# Substitutions in a nanobody designed against PqqD

The target is pyrroloquinoline quinone biosynthesis protein PqqD.

Target sequence: MEELNTRLAQCYKKDDQLVSREIAGELILVPIRAHANELDSIFTLNETGAWIWEQLDGEKSLAEICSGLVSEFEVNTETAEQDLLEIIQNLEAIQAVVKV

Starting nanobody, numbered sequentially along the chain: QVQLVESGGGLVQTGGSLRLSCAASGRTDGLFAVGWFRQAPGKEREFVSSILLRSDITFYANSVKGRFTISRDNAKNTVYLQMNSLKAEDTAVYYCAATRRPIVSVYRPEEYDYWGQGTQVTVSS

Modelled complex:
């Protein structure tokens, strides 16, 4: 397992093979090659997930995004770190983001 | 904890209609999505429909598009599935499911952490 400080120093950027649509603070992610009958290729992000997604520019570290998460959602740092890392892991698992 | 209770199942003839209800209770704040799944004997649980609770965006399996409608009543913490033009292949136990996960494929049953007990729908010819 990777240490927390090492993980938070990493930068991630969005994969360019996905399109996104924002509705009411939530997000729908669709791979560019998705077909109508490939429903399991469509992912939805709640308000927190959508906000994090918009911060992934390949330049901000996860530590910087975590600081923004704390201020934007008024959550404590430990909760923000846990939620951020969980969301990044999920986005990596579906190949939506790449480590820079 | 969230508790989900389905109701509205039963026996109906081909071409008929049923409305299923999924009543949620307990700690329902923060739920992201509610979905309907179904399972026929000897088959895997399959996606039917889902709704995102903040945005009201809806999703449907291809096999039910145009026949089924998902909706909700915020005041009652209840999600409905209106099933019209029922066919024999719609026979199954229907389950309501919910998730708080911030990122989901709403179609996958393993992405839902809370499940109801199921309600039987039987469509006879």
């Amino acid at each position: 397992m990777e240490e927390l400080n090492t993980r938070l120093a990493q930068c991630y950027k969005k994969d360019d093979q996905l399109v996104s649509r924002e509705i009411a603070g939530e997000l729908i992610l669709v791979p560019i090659r998705a077909h109508a009958n490939e429903l399991d290729s469509i992912f939805t992000l709640n308000e927190t997930g959508a906000w994090i997604w918009e911060q992934l520019d390949g330049e901000k570290s996860l530590a910087e995004i975590c600081s923004g998460l704390v201020s934007e959602f008024e959550v404590n740092t430990e909760t923000a770190e846990q939620d951020l890392l969980e969301i990044i892991q999920n986005l990596e698992a579906i190949q939506a983001v790449v480590k820079v | 904890q969230v508790q989900l209770v389905e109701s509205g199942g039963g026996l109906v003839q081909t071409g008929g209609s049923l409305r299923l209800s999924c009543a949620a209770s307990g700690r329902t704040d923060g739920l992201f999505a509610v979905g309907w799944f179904r399972q026929a004997p000897g088959k895997e649980r399959e996606f039917v429909s889902s709704i995102l609770l903040r945005s009201d965006i809806t999703f449907y399996a291809n096999s039910v598009k145009g026949r089924f409608t998902i909706s909700r009543d915020n005041a009652k913490n209840t999600v409905y599935l209106q099933m019209n033009s029922l066919k024999a292949e719609d026979t199954a136990v229907y389950y309501c499911a919910a998730t708080r996960r911030p990122i989901v494929s709403v179609y996958r049953p393993e992405e839902y952490d809370y499940w109801g007990q199921g309600t039987q729908v039987t469509v006879s010819s």

All structures and binding effects here are computed predictions, and none is an experimental measurement.

## Trial 1: R100Q, V104F, Y107R

Here R100Q, V104F and Y107R, all in the binder's CDR3, are examined. Predicted binding is greatly diminished, so the starting design remains the running best.

In that design, R100 grazes target N46, V104 hydrogen-bonds through its backbone to target T44, and Y107 rests on target L39 and I42. The variant cannot be placed reliably. A bulky ring at 104 or a charge beside that hydrophobic pair could be responsible, but the effects are not separable.

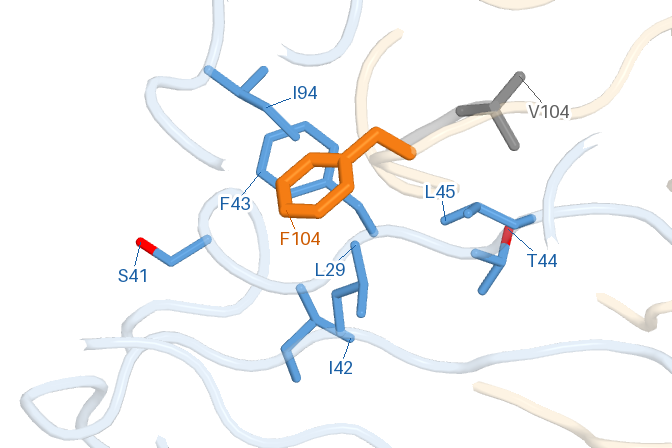
V104F overlaid on the earlier pose, with the old side chain gray, the new one orange and target residues, including F43, T44 and L45, blue. Here and below, any dashes link polar atoms that lie close in one sampled model; some don't hold up in repeat predictions, and the text doesn't count them.

## Trial 2: V104G

Once V104G is made in CDR3, the binder is predicted to bind more loosely, and valine stays.

Glycine could in principle make the same backbone hydrogen bonds to target T44, yet no dependable complex emerges. Valine favors an extended backbone while glycine is very flexible, so V104 probably helps hold the loop in shape for that pairing.

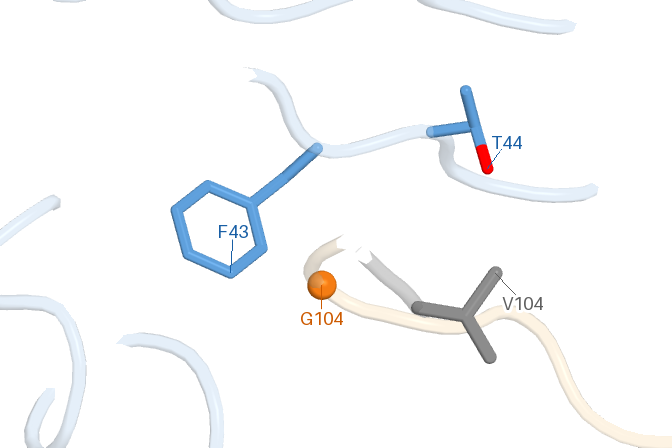
V104G overlaid on the earlier pose, beside target F43 and T44.

## Trial 3: I103G, S105T, R108V

In this trial, the CDR3 substitutions I103G, S105T and R108V render the binder far less sticky in the prediction. None is kept.

In the running best, I103 sits against target L45, I87 and L91, S105 against target F43, and R108 against target D40. The variant's own contacts are uncertain. Stripping a side chain from the hydrophobic patch is a plausible cause, though the other substitutions may contribute.

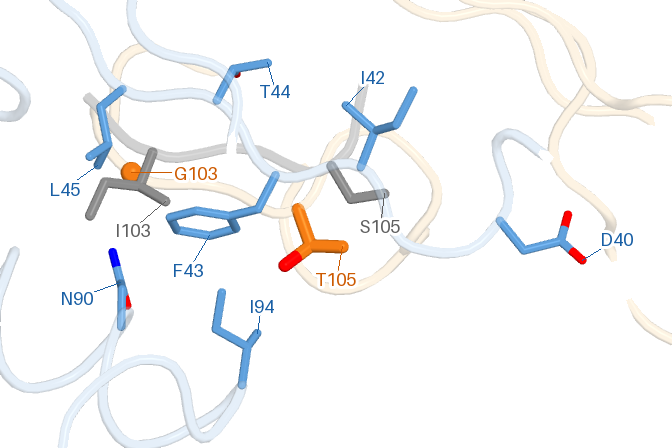
I103G and S105T, with target residues including F43, L45, N90 and I94.

## Trial 4: I103L, V104Q

One would expect the variant with I103L and V104Q in CDR3 to bind much more weakly than the running best, which stays unchanged.

There is no trustworthy structure to inspect. Leucine retains the hydrophobic character that suits target L45, I87 and L91, whereas glutamine gives up valine's beta branching where the backbone pairs with target T44. Chemistry makes V104Q the likelier culprit, but this trial does not isolate it.

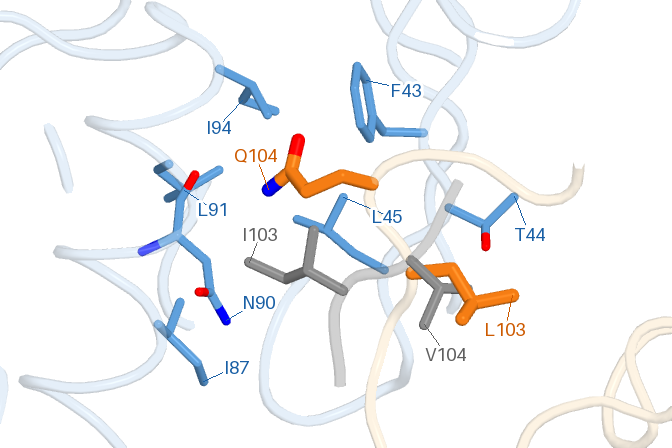
I103L and V104Q overlaid on the earlier pose, near target T44, L45, I87 and L91.

## Trial 5: S105W

Here S105W in CDR3 is examined. Modelled binding is diminished by it, and it is dropped.

The small serine lies against target F43, while the tryptophan variant has no well-defined binding mode. A broad, rigid ring may be hard to fit so close to the backbone pairing at binder V104.

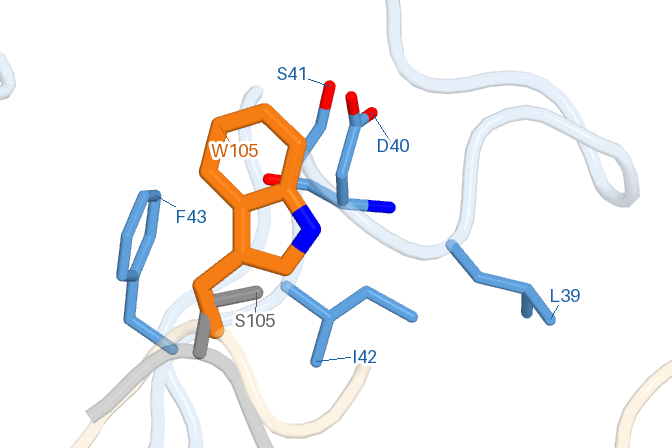
S105W overlaid on the earlier pose, alongside target L39 through F43.

## Trial 6: S55F, R101E

Once S55F in CDR2 and R101E in CDR3 are introduced, the binder is computed to bind more loosely. Neither is carried forward.

S55 hydrogen-bonds to target E26, and R101 only brushes target N46. The variant's placement is unresolved, but phenylalanine has no hydroxyl to offer E26, and glutamate brings negative charge toward an acidic target. Either could hurt.

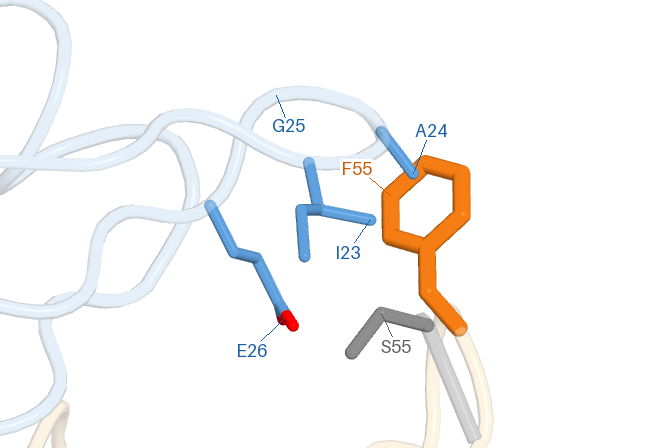
S55F overlaid on the earlier pose, near target I23, A24, G25 and E26.

## Trial 7: R54F, Y107R

In this trial, R54F in CDR2 and Y107R in CDR3 are predicted to render the binder far less sticky. The starting design still stands.

R54 leans on target E26 and forms a salt bridge with target E47, which phenylalanine cannot do. Y107R again puts a charge at a position facing target L39 and I42. Both changes look chemically unfavorable, though without a reliable complex this is only inference.

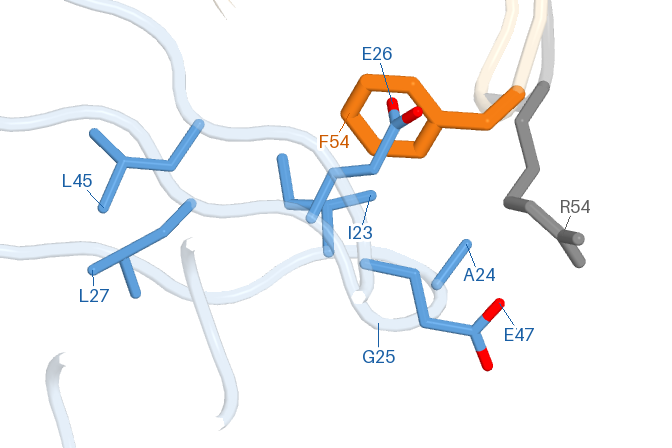
R54F overlaid on the earlier pose, with target residues including A24, E26 and E47.

## Trial 8: P102L

One would expect the CDR3 variant P102L to bind much more tightly than the running best, which it now replaces.

Proline makes a main-chain hydrogen bond with target N46 and touches target I87. Leucine keeps both and also nestles against target N46, T48, G49 and D83, apparently filling a recess between helices that proline cannot reach. Elsewhere, binder F47 (framework) and F59 gain contact with target L39, and binder I103 with target N90.

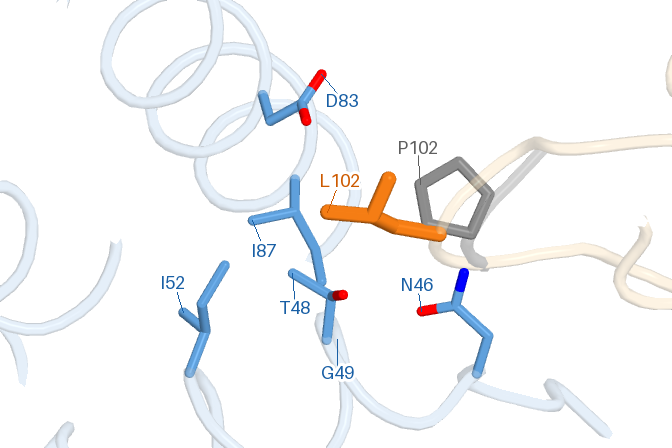
P102L among target N46, T48, G49, I52, D83 and I87.

## Trial 9: F59R

Here F59R in CDR2 is examined. Predicted binding is greatly diminished by it, so phenylalanine stays.

F59 covers target L39, I42 and T44, a largely nonpolar surface. The arginine variant finds no convincing placement, probably because a flexible, charged side chain is a poor replacement for an aromatic ring there.

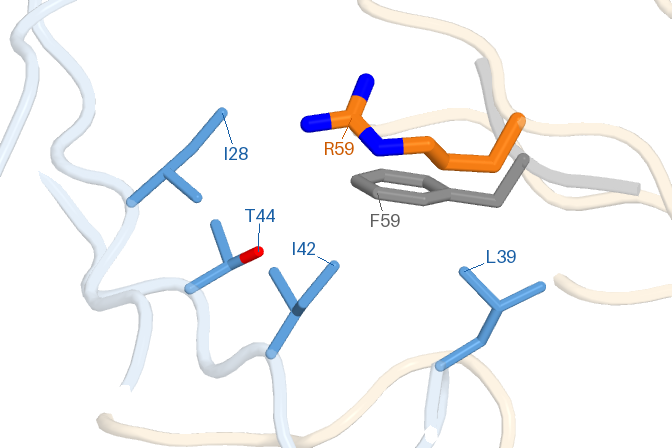
F59R with target I28, L39, I42 and T44.

## Trial 10: I103L, S105K

Once I103L and S105K are made in CDR3, the binder is predicted to bind more tightly. Both join the running best.

L103 keeps isoleucine's contacts with target L45 and I87, trading F43 and N90 for L91. S105 only skims target I42 and F43 by this point, whereas K105 lies against F43. Lysine's long, flexible chain may suit that ring, though the gain cannot be assigned to either substitution. Leucine is evidently acceptable at 103 here, adding to the suspicion of V104Q in trial 4.

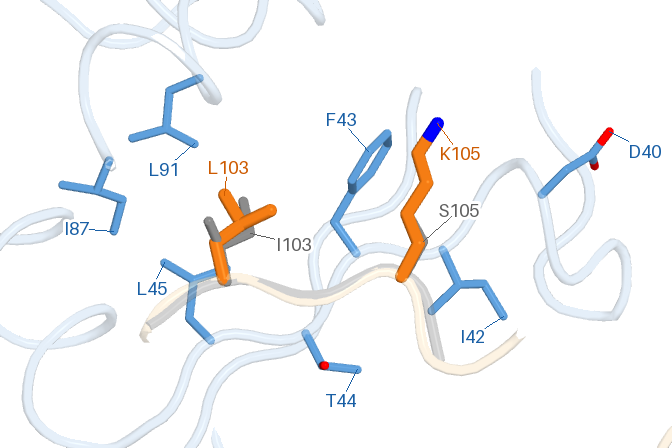
I103L and S105K, with target residues including D40, F43, L45, I87 and L91.

## Trial 11: L102P

In this trial, the CDR3 reversion L102P renders the modelled binder far less sticky. Leucine is retained.

Proline preserves the main-chain hydrogen bond with target N46 and the contact with target I87, but loses the close fit against target N46, T48, G49 and D83. This mirrors trial 8 and suggests that leucine's advantage comes from side-chain packing.

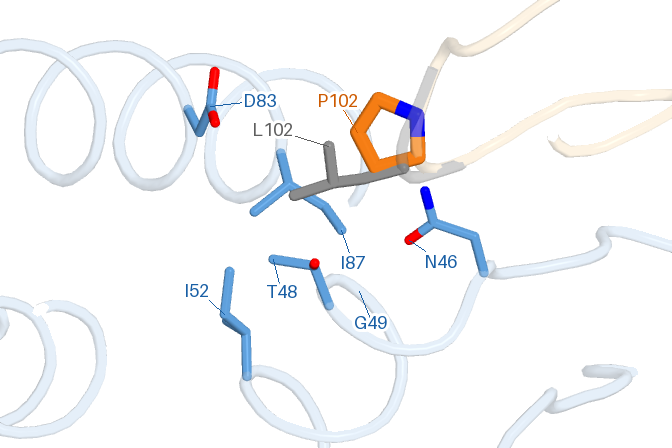
L102P among target N46, T48, G49, I52, D83 and I87.

## Trial 12: F59W, L103M, Y107V

One would expect the variant with F59W in CDR2 and L103M and Y107V in CDR3 to bind more tightly than the running best. All three are carried forward.

W59 covers target L39, I42 and T44, just as phenylalanine does. M103 keeps target L45, I87 and L91 and extends to F43, N90 and I94, perhaps because its unbranched chain adapts to the patch. V107 holds target L39 but gives up tyrosine's contact with target D40, which now forms salt bridges with binder K105 and R108. The smaller residue may leave room for those bridges, but no substitution can be credited alone.

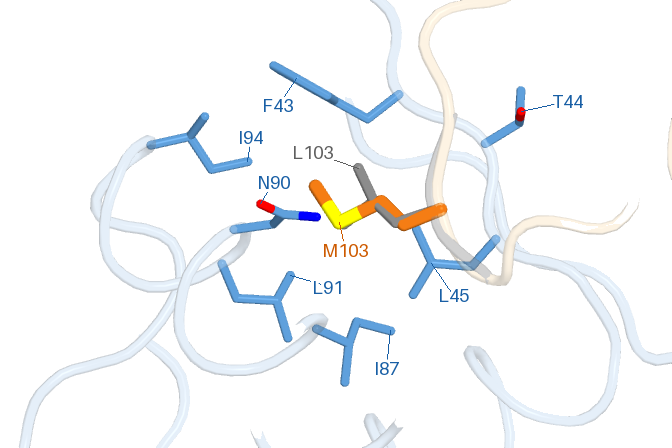
L103M, with target residues including F43, L45, I87, N90, L91 and I94.

## Trial 13: F32L, L52I, V107S

Here F32L in CDR1, L52I in CDR2 and V107S in CDR3 are examined. Computed binding is diminished, and the set is discarded.

L32 keeps target T44 and N46 but loses E26 and L45, while I52 meets target T44 as leucine does. S107 exchanges target L39 for hydrogen bonds to target S41. Binder W59 and K105 also reach S41, and binder V106 pairs its backbone with target I42.

However, binder F47 and W59 leave target L39, and binder S55 loses a hydrogen bond to target E26. The new polar contacts seem not to repay the lost hydrophobic ones.

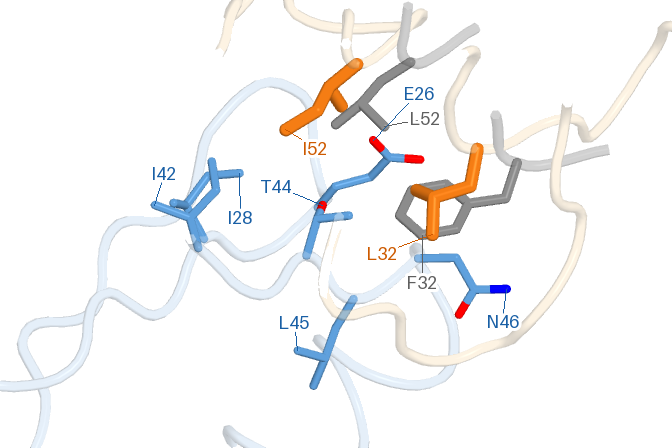
F32L and L52I, with target residues including E26, T44, L45 and N46.

## Trial 14: I57V

Once I57V is made in CDR2, the binder is predicted to bind about as before. The running best keeps isoleucine.

I57 touches target I23 and I28, and the shorter valine reaches only I23. Binder W59 picks up target I28, which may compensate.

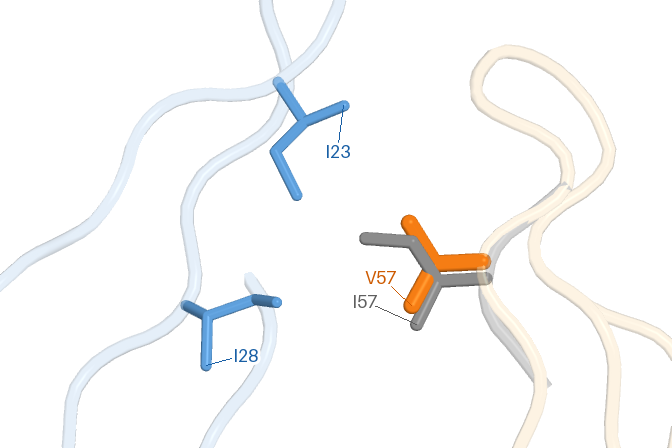
I57V beside target I23 and I28.

## Trial 15: F32Y, L52V, L102M

In this trial, F32Y in CDR1, L52V in CDR2 and L102M in CDR3 are predicted to render the binder far less sticky. None is kept.

Y32 retains phenylalanine's contacts and adds hydrogen bonds to target T44 and the backbone of target L45. V52 loses target T44 and only grazes target E26. M102 loses target G49 but keeps leucine's other partners. Binder R54 also loses its hydrogen bond to the backbone of target A24, while binder W59 gains target I28.

Looser packing at 52 and 102 may matter, but these modest shifts do not fully explain so large a drop.

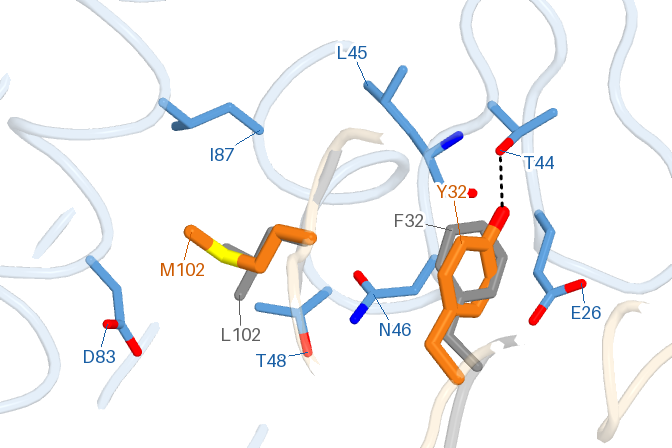
L102M and F32Y, with target residues including E26, T44, N46, D83 and I87.

## Trial 16: S55L, M103V, R108Y

One would expect the variant with S55L in CDR2 and M103V and R108Y in CDR3 to bind much more weakly than the running best, which stays unchanged.

The variant's binding geometry is uncertain, but each substitution has a plausible cost. Leucine cannot make serine's side-chain hydrogen bond to target E26, valine has less reach than methionine across the patch around target L45 and I87, and tyrosine cannot replace arginine's salt bridge with target D40.

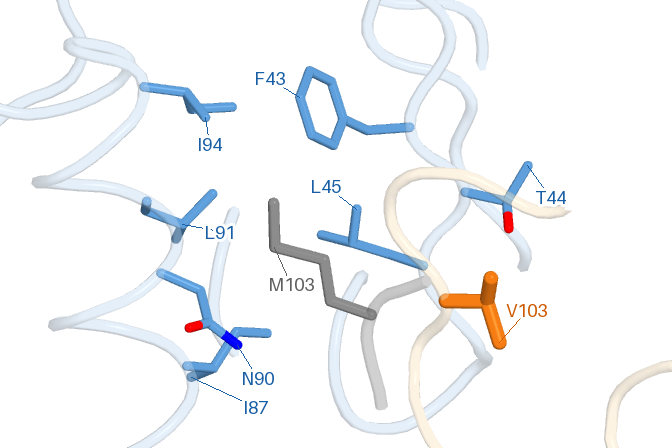
M103V overlaid on the earlier pose, near target F43, L45, I87, L91 and I94.

## The overall best design

The best design comes from trial 12 and is predicted to bind far more tightly than the start. It differs from the start by F59W, P102L, I103M, S105K and Y107V, and its interface is modelled with confidence.

Final sequence: QVQLVESGGGLVQTGGSLRLSCAASGRTDGLFAVGWFRQAPGKEREFVSSILLRSDITWYANSVKGRFTISRDNAKNTVYLQMNSLKAEDTAVYYCAATRRLMVKVVRPEEYDYWGQGTQVTVSS

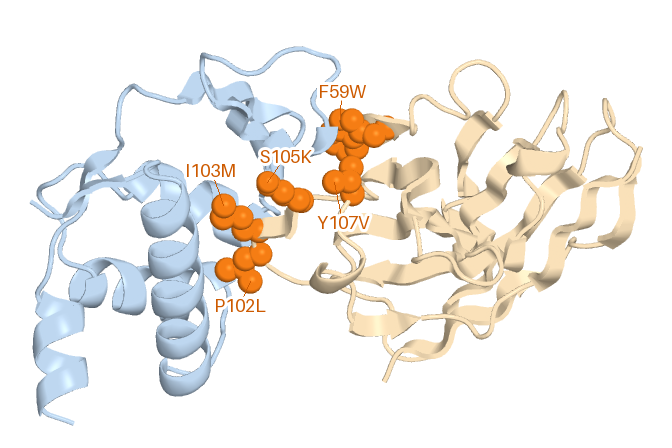
The whole final complex, with the target pale blue, the binder pale orange and the side chains that differ from the start as orange spheres.

## What PqqD wants from a binder

The predictions favor a CDR3 whose backbone pairs with target T44 and N46 while its side chains fill the neighboring hydrophobic surface. The clearest preference is leucine over proline at binder position 102, reaching toward target T48, G49, D83 and I87. Position 103 appears to want a sizeable aliphatic residue such as methionine, and every variant that replaces V104 fares worse.

Around that core, the predictions favor an aromatic residue at binder position 59, over target L39, I42 and T44. The best design adds nonpolar contacts from binder F32, F47, L52 and V107, and position 57 accepts isoleucine or valine. Its polar residues match the target's acidic ones: binder S55 meets target E26, binder R54 meets target E47, and binder K105 and R108 meet target D40. Evidence for those pairings comes only from combined substitutions, so it is less certain.

Single substitutions argue against proline at 102, glycine at 104, tryptophan at 105 and arginine at 59. More tentatively, the predictions disfavor shrinking 103, putting arginine or serine at 107, and replacing the partners of the target's acidic residues with hydrophobic ones. Extra hydrogen bonds do not ensure better predicted binding when nonpolar packing is lost alongside them.